The target is an XVIPCD domain-containing protein from Xanthomonas albilineans.

Target sequence: HPDHALNQSIRAQVERLHTRNGICPTNKTLDHLTASVALNARESGLARVDQLHFNADKSAILAERKSDGFDFLPRFSSTNIQQAMQTPPEQAYQQMAAETQRQADAQQMIQQQMAQSRQGPSQGR

Starting minibinder sequence: SRREEIRNEMQEVRIMRRAAVDYFKDTVRFLRKNGLFRDQLPDVKAAAKKHLDALDARLAELARELAAAN

The predicted pose of the binder on its target:
Amino acid sequence: HPDHALNQSIRAQVERLHTRNGICPTNKTLDHLTASVALNARESGLARVDQLHFNADKSAILAERKSDGFDFLPRFSSTNIQQAMQTPPEQAYQQMAAETQRQADAQQMIQQQMAQSRQGPSQGR
Amino acid sequence: SRREEIRNEMQEVRIMRRAAVDYFKDTVRFLRKNGLFRDQLPDVKAAAKKHLDALDARLAELARELAAAN
């Protein structure tokens, strides 16, 4: 499943973020934060997460997808830590899978419209 | 018409350019607020400059096409 690789990457990054800030996270913390960070990243349109940051008072985790050759601006998502710890990971993953499906359906609809537009004028002649 | 298509694309590029400028300003503000400014700004500025320069080049190209389209 495409979300699996993203989720594994985010979990490793959440752990590294905590340890480099002198915090030893529990598995419960990792499970909750990973799921909510993944959900919020997907909802913000991040196909990948290149780096995580704490905000200044460590109340939120900021996910960054760095700029690249297709999107010249960095994109961020924000995850409130207290809210993430109150959100069951299974619920967040279910919401993430639904969002992934919505994005895929919307993309397919756009591609069908583009293909129909190109074929429409050509097909008429 | 070809002229109308060129004008529409120019307007789309102008909208994208304004959005890119606004997003750059918001990104800089975000970086300062969250303590990421010193390490992140050079790369963000370079990415924004490259993107805006490409949009300005596209606008110049479209302006030449419009003048030629009669």
């Amino acid at each position: 499943h495409p979300d699996h690789a993203l989720n594994q990457s985010i979990r490793a990054q959440v752990e590294r973020l905590h340890t480099r800030n002198g915090i030893c996270p529990t598995n419960k913390t990792l499970d909750h934060l990973t799921a909510s960070v993944a959900l919020n990243a997907r909802e913000s349109g991040l196909a990948r997460v290149d780096q995580l940051h704490f905000n200044a008072d460590k109340s939120a985790i900021l996910a960054e997808r760095k700029s690249d050759g297709f999107d010249f601006l960095p994109r961020f998502s924000s995850t409130n830590i207290q809210q993430a710890m109150q959100t069951p990971p299974e619920q967040a993953y279910q919401q993430m899978a639904a969002e992934t499906q919505r994005q895929a359906d919307a993309q397919q609809m756009i591609q069908q419209q583009m293909a129909q537009s190109r074929q429409g004028p050509s097909q008429g002649r | 018409s070809r002229r109308e298509e060129i004008r529409n694309e120019m307007q789309e590029v102008r909208i994208m350019r304004r959005a890119a400028v606004d997003y750059f300003k918001d990104t800089v503000r975000f970086l300062r607020k969250n303590g990421l400014f010193r390490d992140q700004l050079p790369d963000v500025k370079a990415a924004a400059k490259k993107h805006l320069d490409a949009l300005d080049a596209r606008l110049a190209e479209l302006a030449r096409e419009l003048a030629a389209a009669n």

All structures and outcomes here are computed rather than measured, so read every effect on binding as a prediction.

Is the variant with F30Y and L36S a predicted improvement or a regression in binding over the starting design?

Result: A large regression. The binder's Phe30, in helix 1, rests on target strand residues Leu62 and Phe76, and its loop residue Leu36 meets target His53. With both swaps, the binder has no reliable placement. Each makes a greasy contact more polar, but their effects can't be separated.

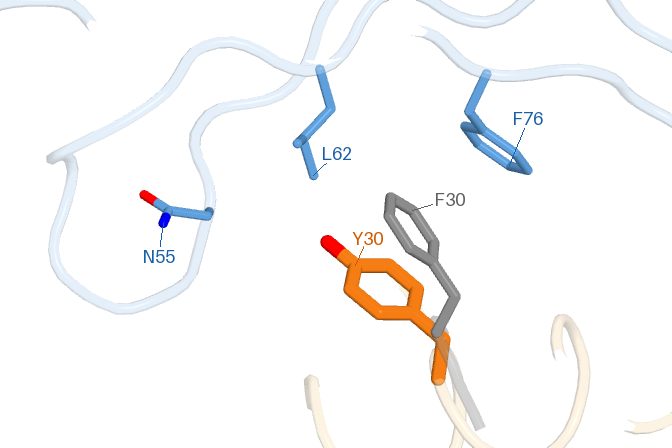
F30Y overlaid on the earlier pose, with the old side chain gray, the new one orange, and target Asn55, Leu62 and Phe76 blue. Here and below, any dashes link polar atoms that lie close in one sampled model; the text follows the consensus of the predictions, so the two can differ.

Does the variant with F30W and L36H gain or lose predicted affinity compared with the running best, still the starting design?

Result: It loses a great deal. The binder's position becomes uncertain, and with it the packing on target Leu62, Phe76 and His53. Tryptophan may be too bulky, histidine too polar, or both.

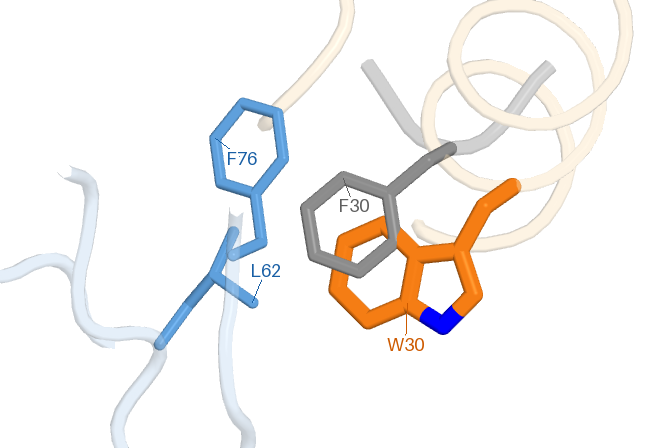
F30W beside target Leu62 and Phe76.

For modeled binding, is the A20L variant an upgrade or a downgrade?

Result: A steep downgrade. Ala20, in binder helix 1, has no consistent contact with the target, and leucine leaves the complex without a dependable arrangement. A larger side chain may crowd the nearby target loop at Phe72 and Leu73.

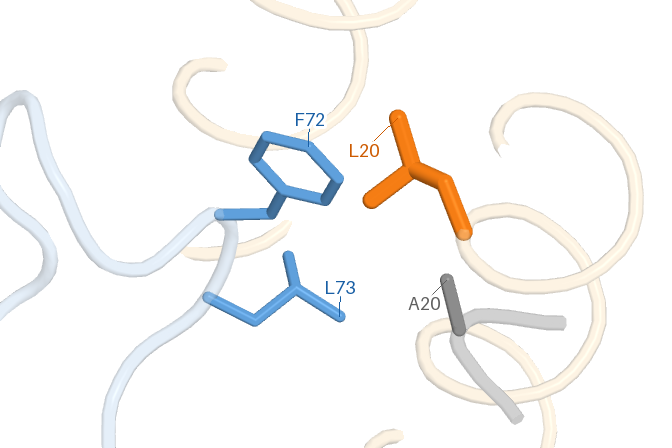
A20L near target Phe72 and Leu73.

In terms of predicted binding, is Y23W an improvement or a regression?

Result: A regression. The binder's Tyr23, in helix 1, lies against target Leu73 and hydrogen-bonds to the backbone of target Pro74. The variant has no clear docking position. Tryptophan is still aromatic, but its broader rings and lack of a hydroxyl probably suit this spot less well.

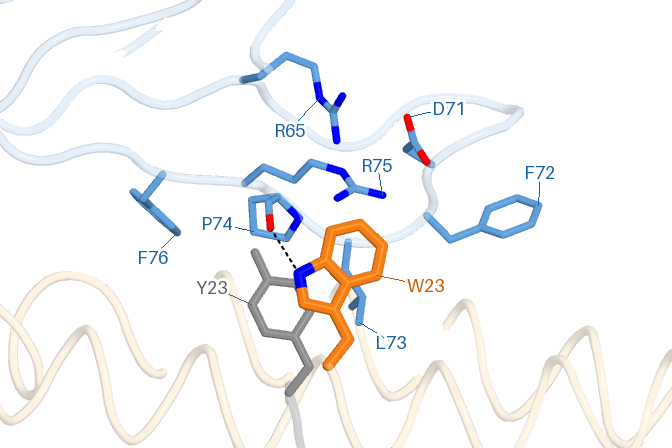
Y23W with target Arg65 and the stretch from Asp71 to Phe76.

Is the L31A variant expected to gain or lose affinity?

Result: It loses affinity. Leu31, in binder helix 1, only grazes target Phe76, yet trimming it makes the binding geometry uncertain. The leucine may provide hydrophobic cover or support the binder's own fold.

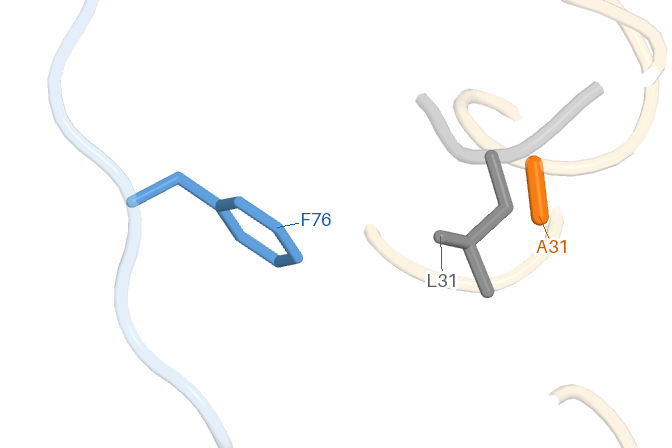
L31A overlaid on the earlier pose, next to target Phe76.

Is A20Y an upgrade or a downgrade for computed binding?

Result: A downgrade. Tyrosine replaces a binder alanine that has no lasting target contact, and no trustworthy complex emerges. Together with the leucine result, this suggests limited room at position 20.

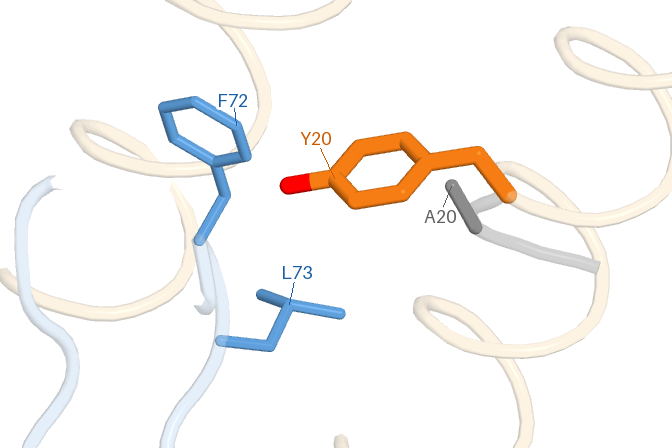
A20Y near target Phe72 and Leu73.

Is the A48G variant a predicted improvement or a regression over the running best?

Result: Neither; it performs on par. Ala48, in binder helix 2, brushes target Phe72 and Leu73, and glycine does the same. The methyl group seems to add little, but with nothing gained, alanine stays.

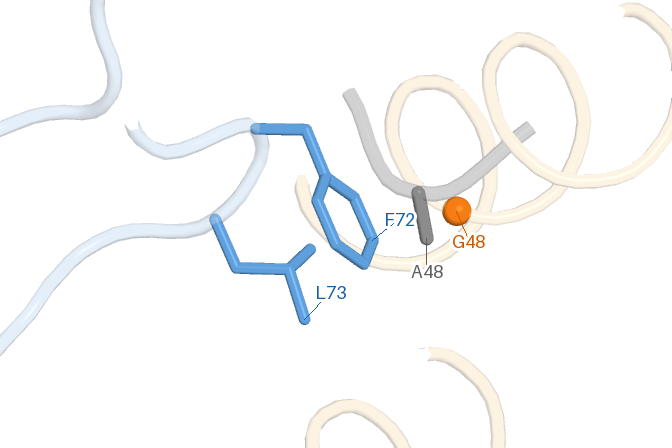
A48G facing target Phe72 and Leu73.

Does A48S gain or lose modeled affinity?

Result: It loses heavily. The light touch of binder Ala48 on target Phe72 and Leu73 gives way to an ill-defined complex. Serine adds only a hydroxyl, but that group could be costly in a tight, nonpolar spot without a hydrogen-bond partner.

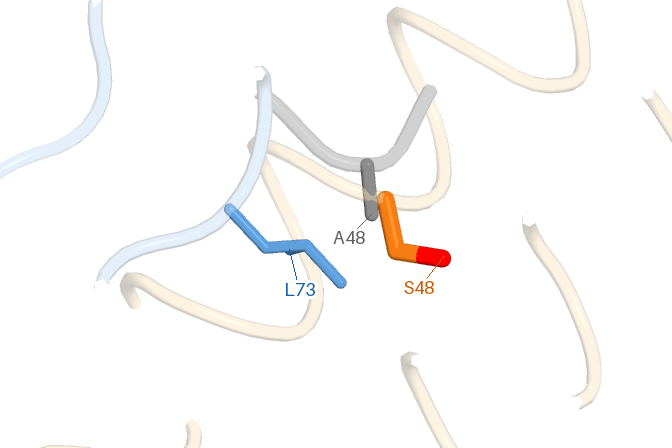
A48S beside target Leu73.

For predicted binding, is the F30A variant an upgrade or a downgrade?

Result: A major downgrade. Alanine removes the binder ring that covers target Leu62 and Phe76, and the binder can't be placed reliably. Because this swap comes alone, it points to Phe30 as a likely hydrophobic anchor.

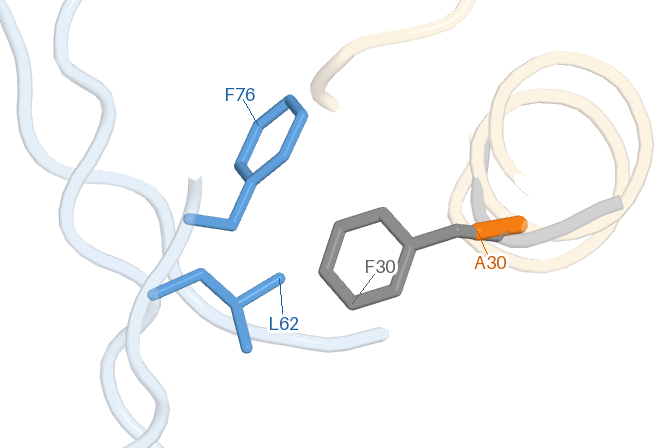
F30A overlaid on the earlier pose, with target Leu62 and Phe76.

Is the variant with N34Y and Q40R an improvement or a regression in computed binding?

Result: An improvement, and both swaps enter the running best. In binder helix 1, Tyr34 keeps the asparagine's contact with target Leu62 and adds packing and a hydrogen bond with target Ser78. In binder helix 2, Gln40 only skims target His53, Glu64 and Lys66, whereas the positively charged Arg40 forms a salt bridge with Glu64.

Other contacts shift too. Binder Tyr23 trades its hydrogen bond to the target's Pro74 backbone for one to Arg65, and also leans on target Arg75. Binder Phe30 reaches target Ser77, while binder Leu36 eases off target His53. Either swap, or both, could account for the gain.

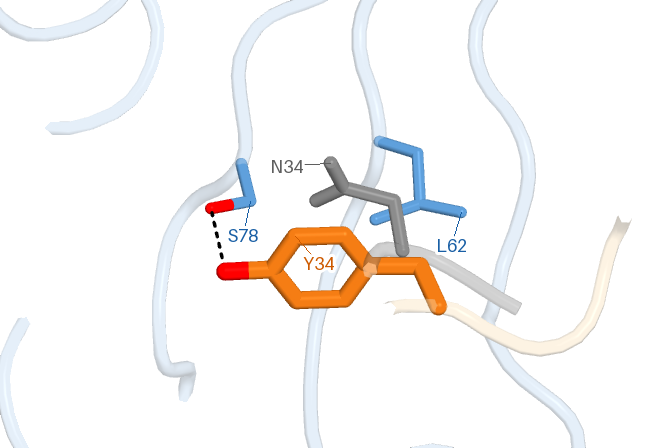
N34Y with target Leu62 and Ser78, the old binder overlaid on the new pose.

Does A48V gain or lose predicted affinity compared with this new running best?

Result: It loses affinity. Binder Val48 still brushes target Leu73 but not Phe72. The binder's Ala20 and Tyr23 also lose their packing on that ring, and Tyr23's hydrogen bond moves from target Arg65 back to the Pro74 backbone. New contacts from binder Thr27 to target Phe76 and binder Tyr34 to target Asn55 don't compensate. The branched valine may nudge the binder away from Phe72.

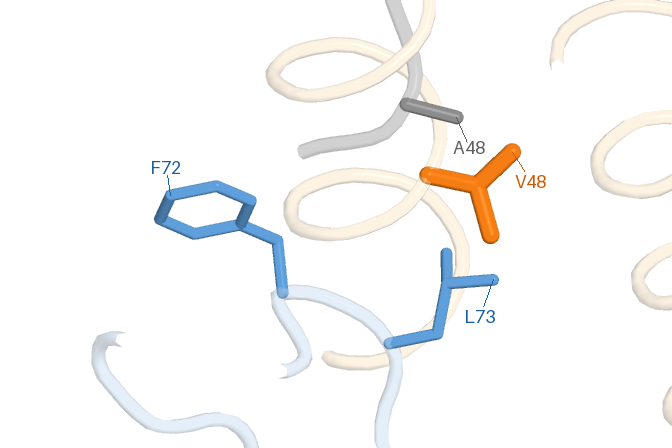
A48V facing target Phe72 and Leu73.

Is A48K expected to be an upgrade or a downgrade for binding?

Result: A severe downgrade. Where the binder's alanine sits lightly by target Phe72 and Leu73, lysine yields no convincing fit. A long, charged side chain probably matches neither the space nor the oily surface.

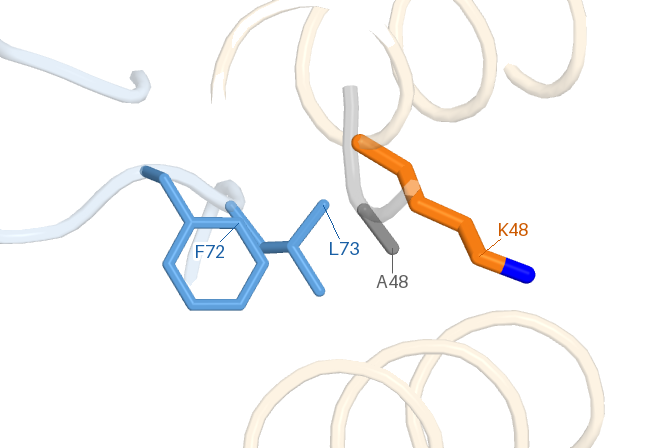
A48K alongside target Phe72 and Leu73.

In terms of modeled binding, is the L31F variant an improvement or a regression?

Result: An improvement, so Phe31 joins Tyr34 and Arg40 in the running best. Binder Leu31 already sits against target Phe76 at this stage, and phenylalanine keeps that partner. Elsewhere, binder Tyr23 regains its hydrogen bond to the target's Pro74 backbone, binder Tyr34 meets target Asn55, and binder Phe37 settles on target His53. Pairing aromatic rings may seat the whole interface better.

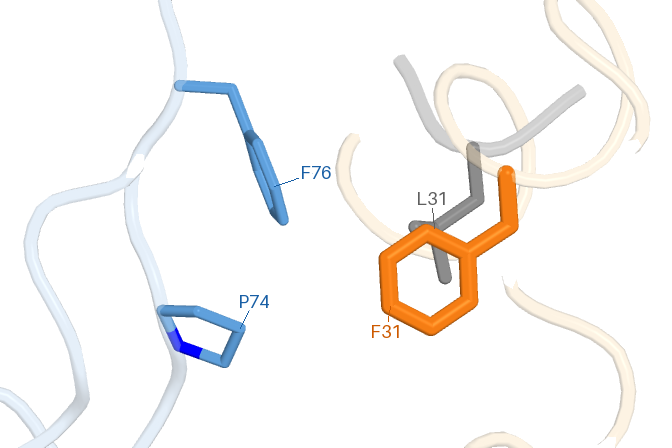
L31F with target Pro74 and Phe76.

Does the variant with A48P and H51F gain or lose computed affinity?

Result: It loses a lot. In binder helix 2, Ala48 skims target Phe72 and Leu73, and His51 presses against Phe72. After the swaps, the binding mode is unresolved. Proline tends to break helices, but the change at 51 could also be responsible.

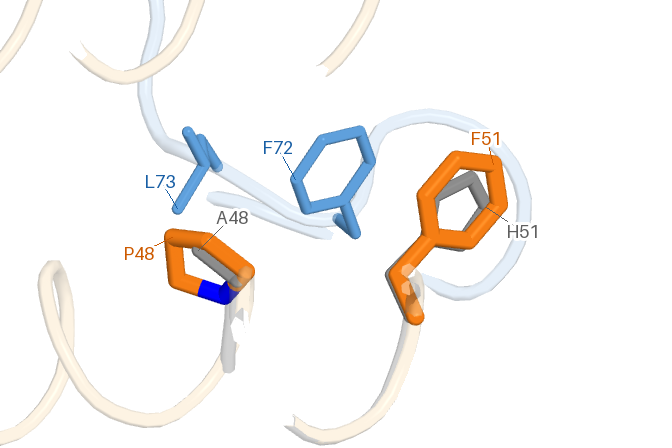
A48P and H51F overlaid on the earlier pose, by target Phe72 and Leu73.

For predicted binding, is H51L an upgrade or a downgrade?

Result: A sharp downgrade. Without the binder's histidine against target Phe72, no dependable placement is found. Being hydrophobic is apparently not enough here, and histidine's flat shape or polar nitrogens may matter.

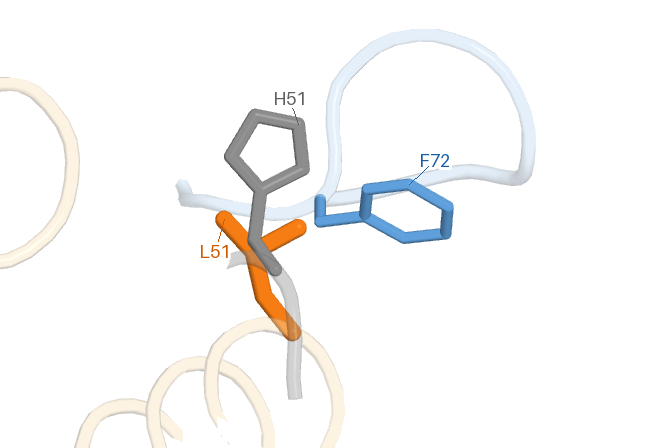
H51L next to target Phe72.

Is the L36P variant a modeled improvement or a regression over the running best?

Result: A large regression. Binder Leu36 now makes only glancing contact with target His53, Phe54 and Leu62, yet proline leaves the docking uncertain. Such light contacts hardly explain the drop; proline's rigid backbone may distort the loop between the binder's helices.

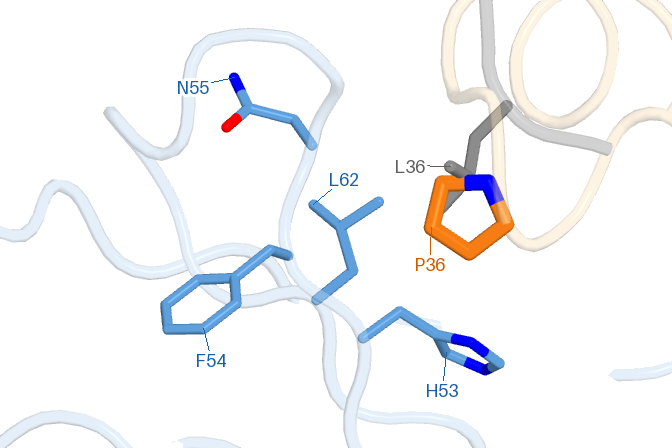
L36P overlaid on the earlier pose, with target His53, Phe54, Asn55 and Leu62.

Is the variant with L36K and A47T predicted to gain or lose affinity?

Result: It loses affinity, although both positions go from faint contacts to firmer ones. Binder Lys36 lies on target His53 and hydrogen-bonds to the backbone of target Phe54, while Thr47, in binder helix 2, fits against target Phe72 and Leu73. However, binder Tyr23 loses its hydrogen bond to the target's Pro74 backbone. That loss, or the cost of burying polar groups, may outweigh the additions.

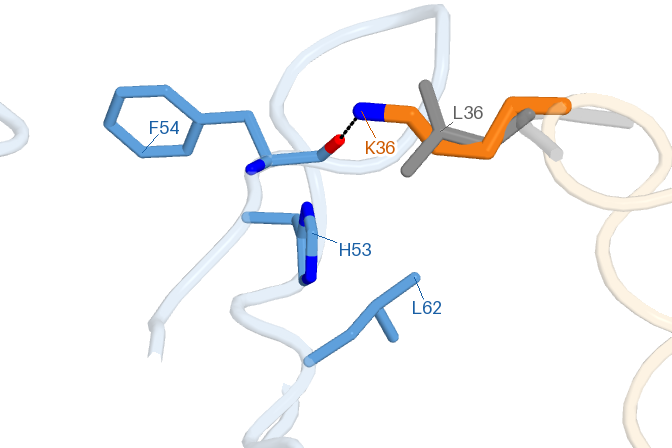
L36K with target His53, Phe54 and Leu62.

For computed binding, is the variant with A20L and L36M an upgrade or a downgrade?

Result: A downgrade. Binder Leu20 contacts target Phe72, as alanine does in the running best, and binder Met36 replaces leucine's light touches with packing on target Phe54 and Asn55. But binder Tyr23 comes off Phe72. Crowding by Leu20 would fit the earlier swaps there, though methionine's part is unknown.

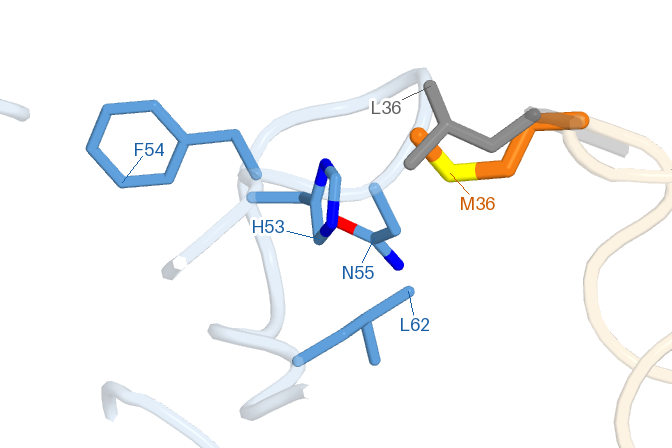
L36M with target His53, Phe54, Asn55 and Leu62.

In terms of predicted binding, is Y34Q an improvement or a regression?

Result: An improvement, and Gln34 is kept. Binder Tyr34 touches target Asn55, Leu62 and Ser78 and hydrogen-bonds to that serine, while glutamine retains only the Leu62 contact. The contacts don't explain the gain, but they suggest the bond to Ser78 is dispensable.

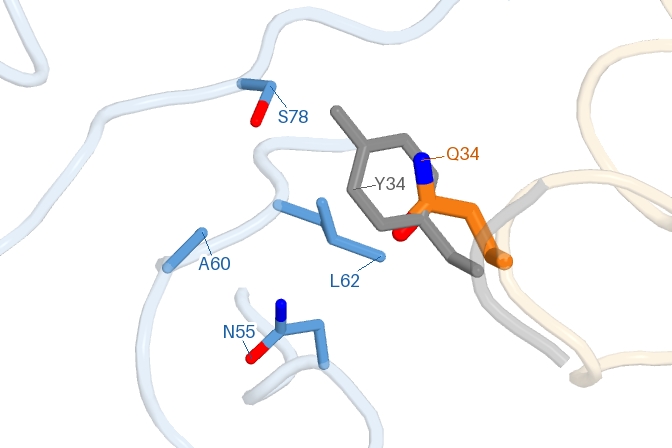
Y34Q among target Asn55, Ala60, Leu62 and Ser78.

The overall best design carries L31F, N34Q and Q40R relative to the start. It is predicted to bind far better than the starting design, and its interface is modeled with confidence.

Final sequence: SRREEIRNEMQEVRIMRRAAVDYFKDTVRFFRKQGLFRDRLPDVKAAAKKHLDALDARLAELARELAAAN

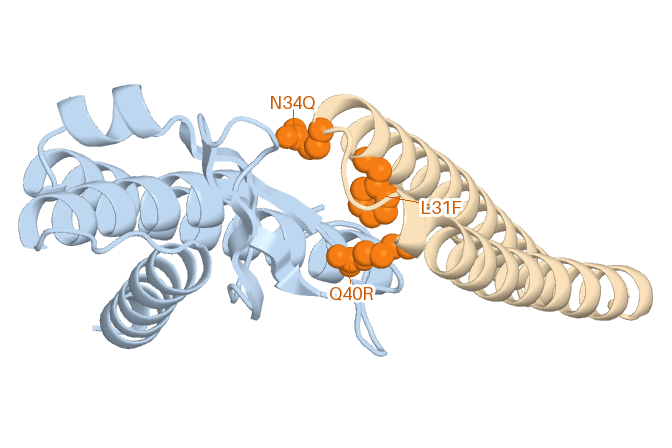
The final complex, with the target pale blue, the binder pale orange, and side chains that differ from the start as orange spheres.

So what does this target want? On its strands, the predictions favor aromatic cover: binder Phe30 on target Leu62 and Phe76, binder Phe31 on Phe76, and binder Phe37 on both of those and target His53. At binder position 34, glutamine against target Leu62 is preferred to tyrosine. The favored design also pairs binder Arg40 with the target's negative Glu64, though that swap is never tested alone.

Along the target loop, the predictions favor tyrosine at binder position 23. It lies along target Phe72 through Arg75 and hydrogen-bonds to target Arg65 and the backbone of Leu73 and Pro74. Around it, the binder's small Ala20 and ring-bearing His51 meet target Phe72, and its Val44 meets target Leu73.

On the binder, the predictions argue against bulk at 20, anything larger than alanine at 48, alanine at 30 or 31, leucine at 51, and proline at 36. No variant that replaces Leu36 comes out ahead, even when it adds contacts, so preserving the fit of the aromatic residues appears to matter more than touching more of the target.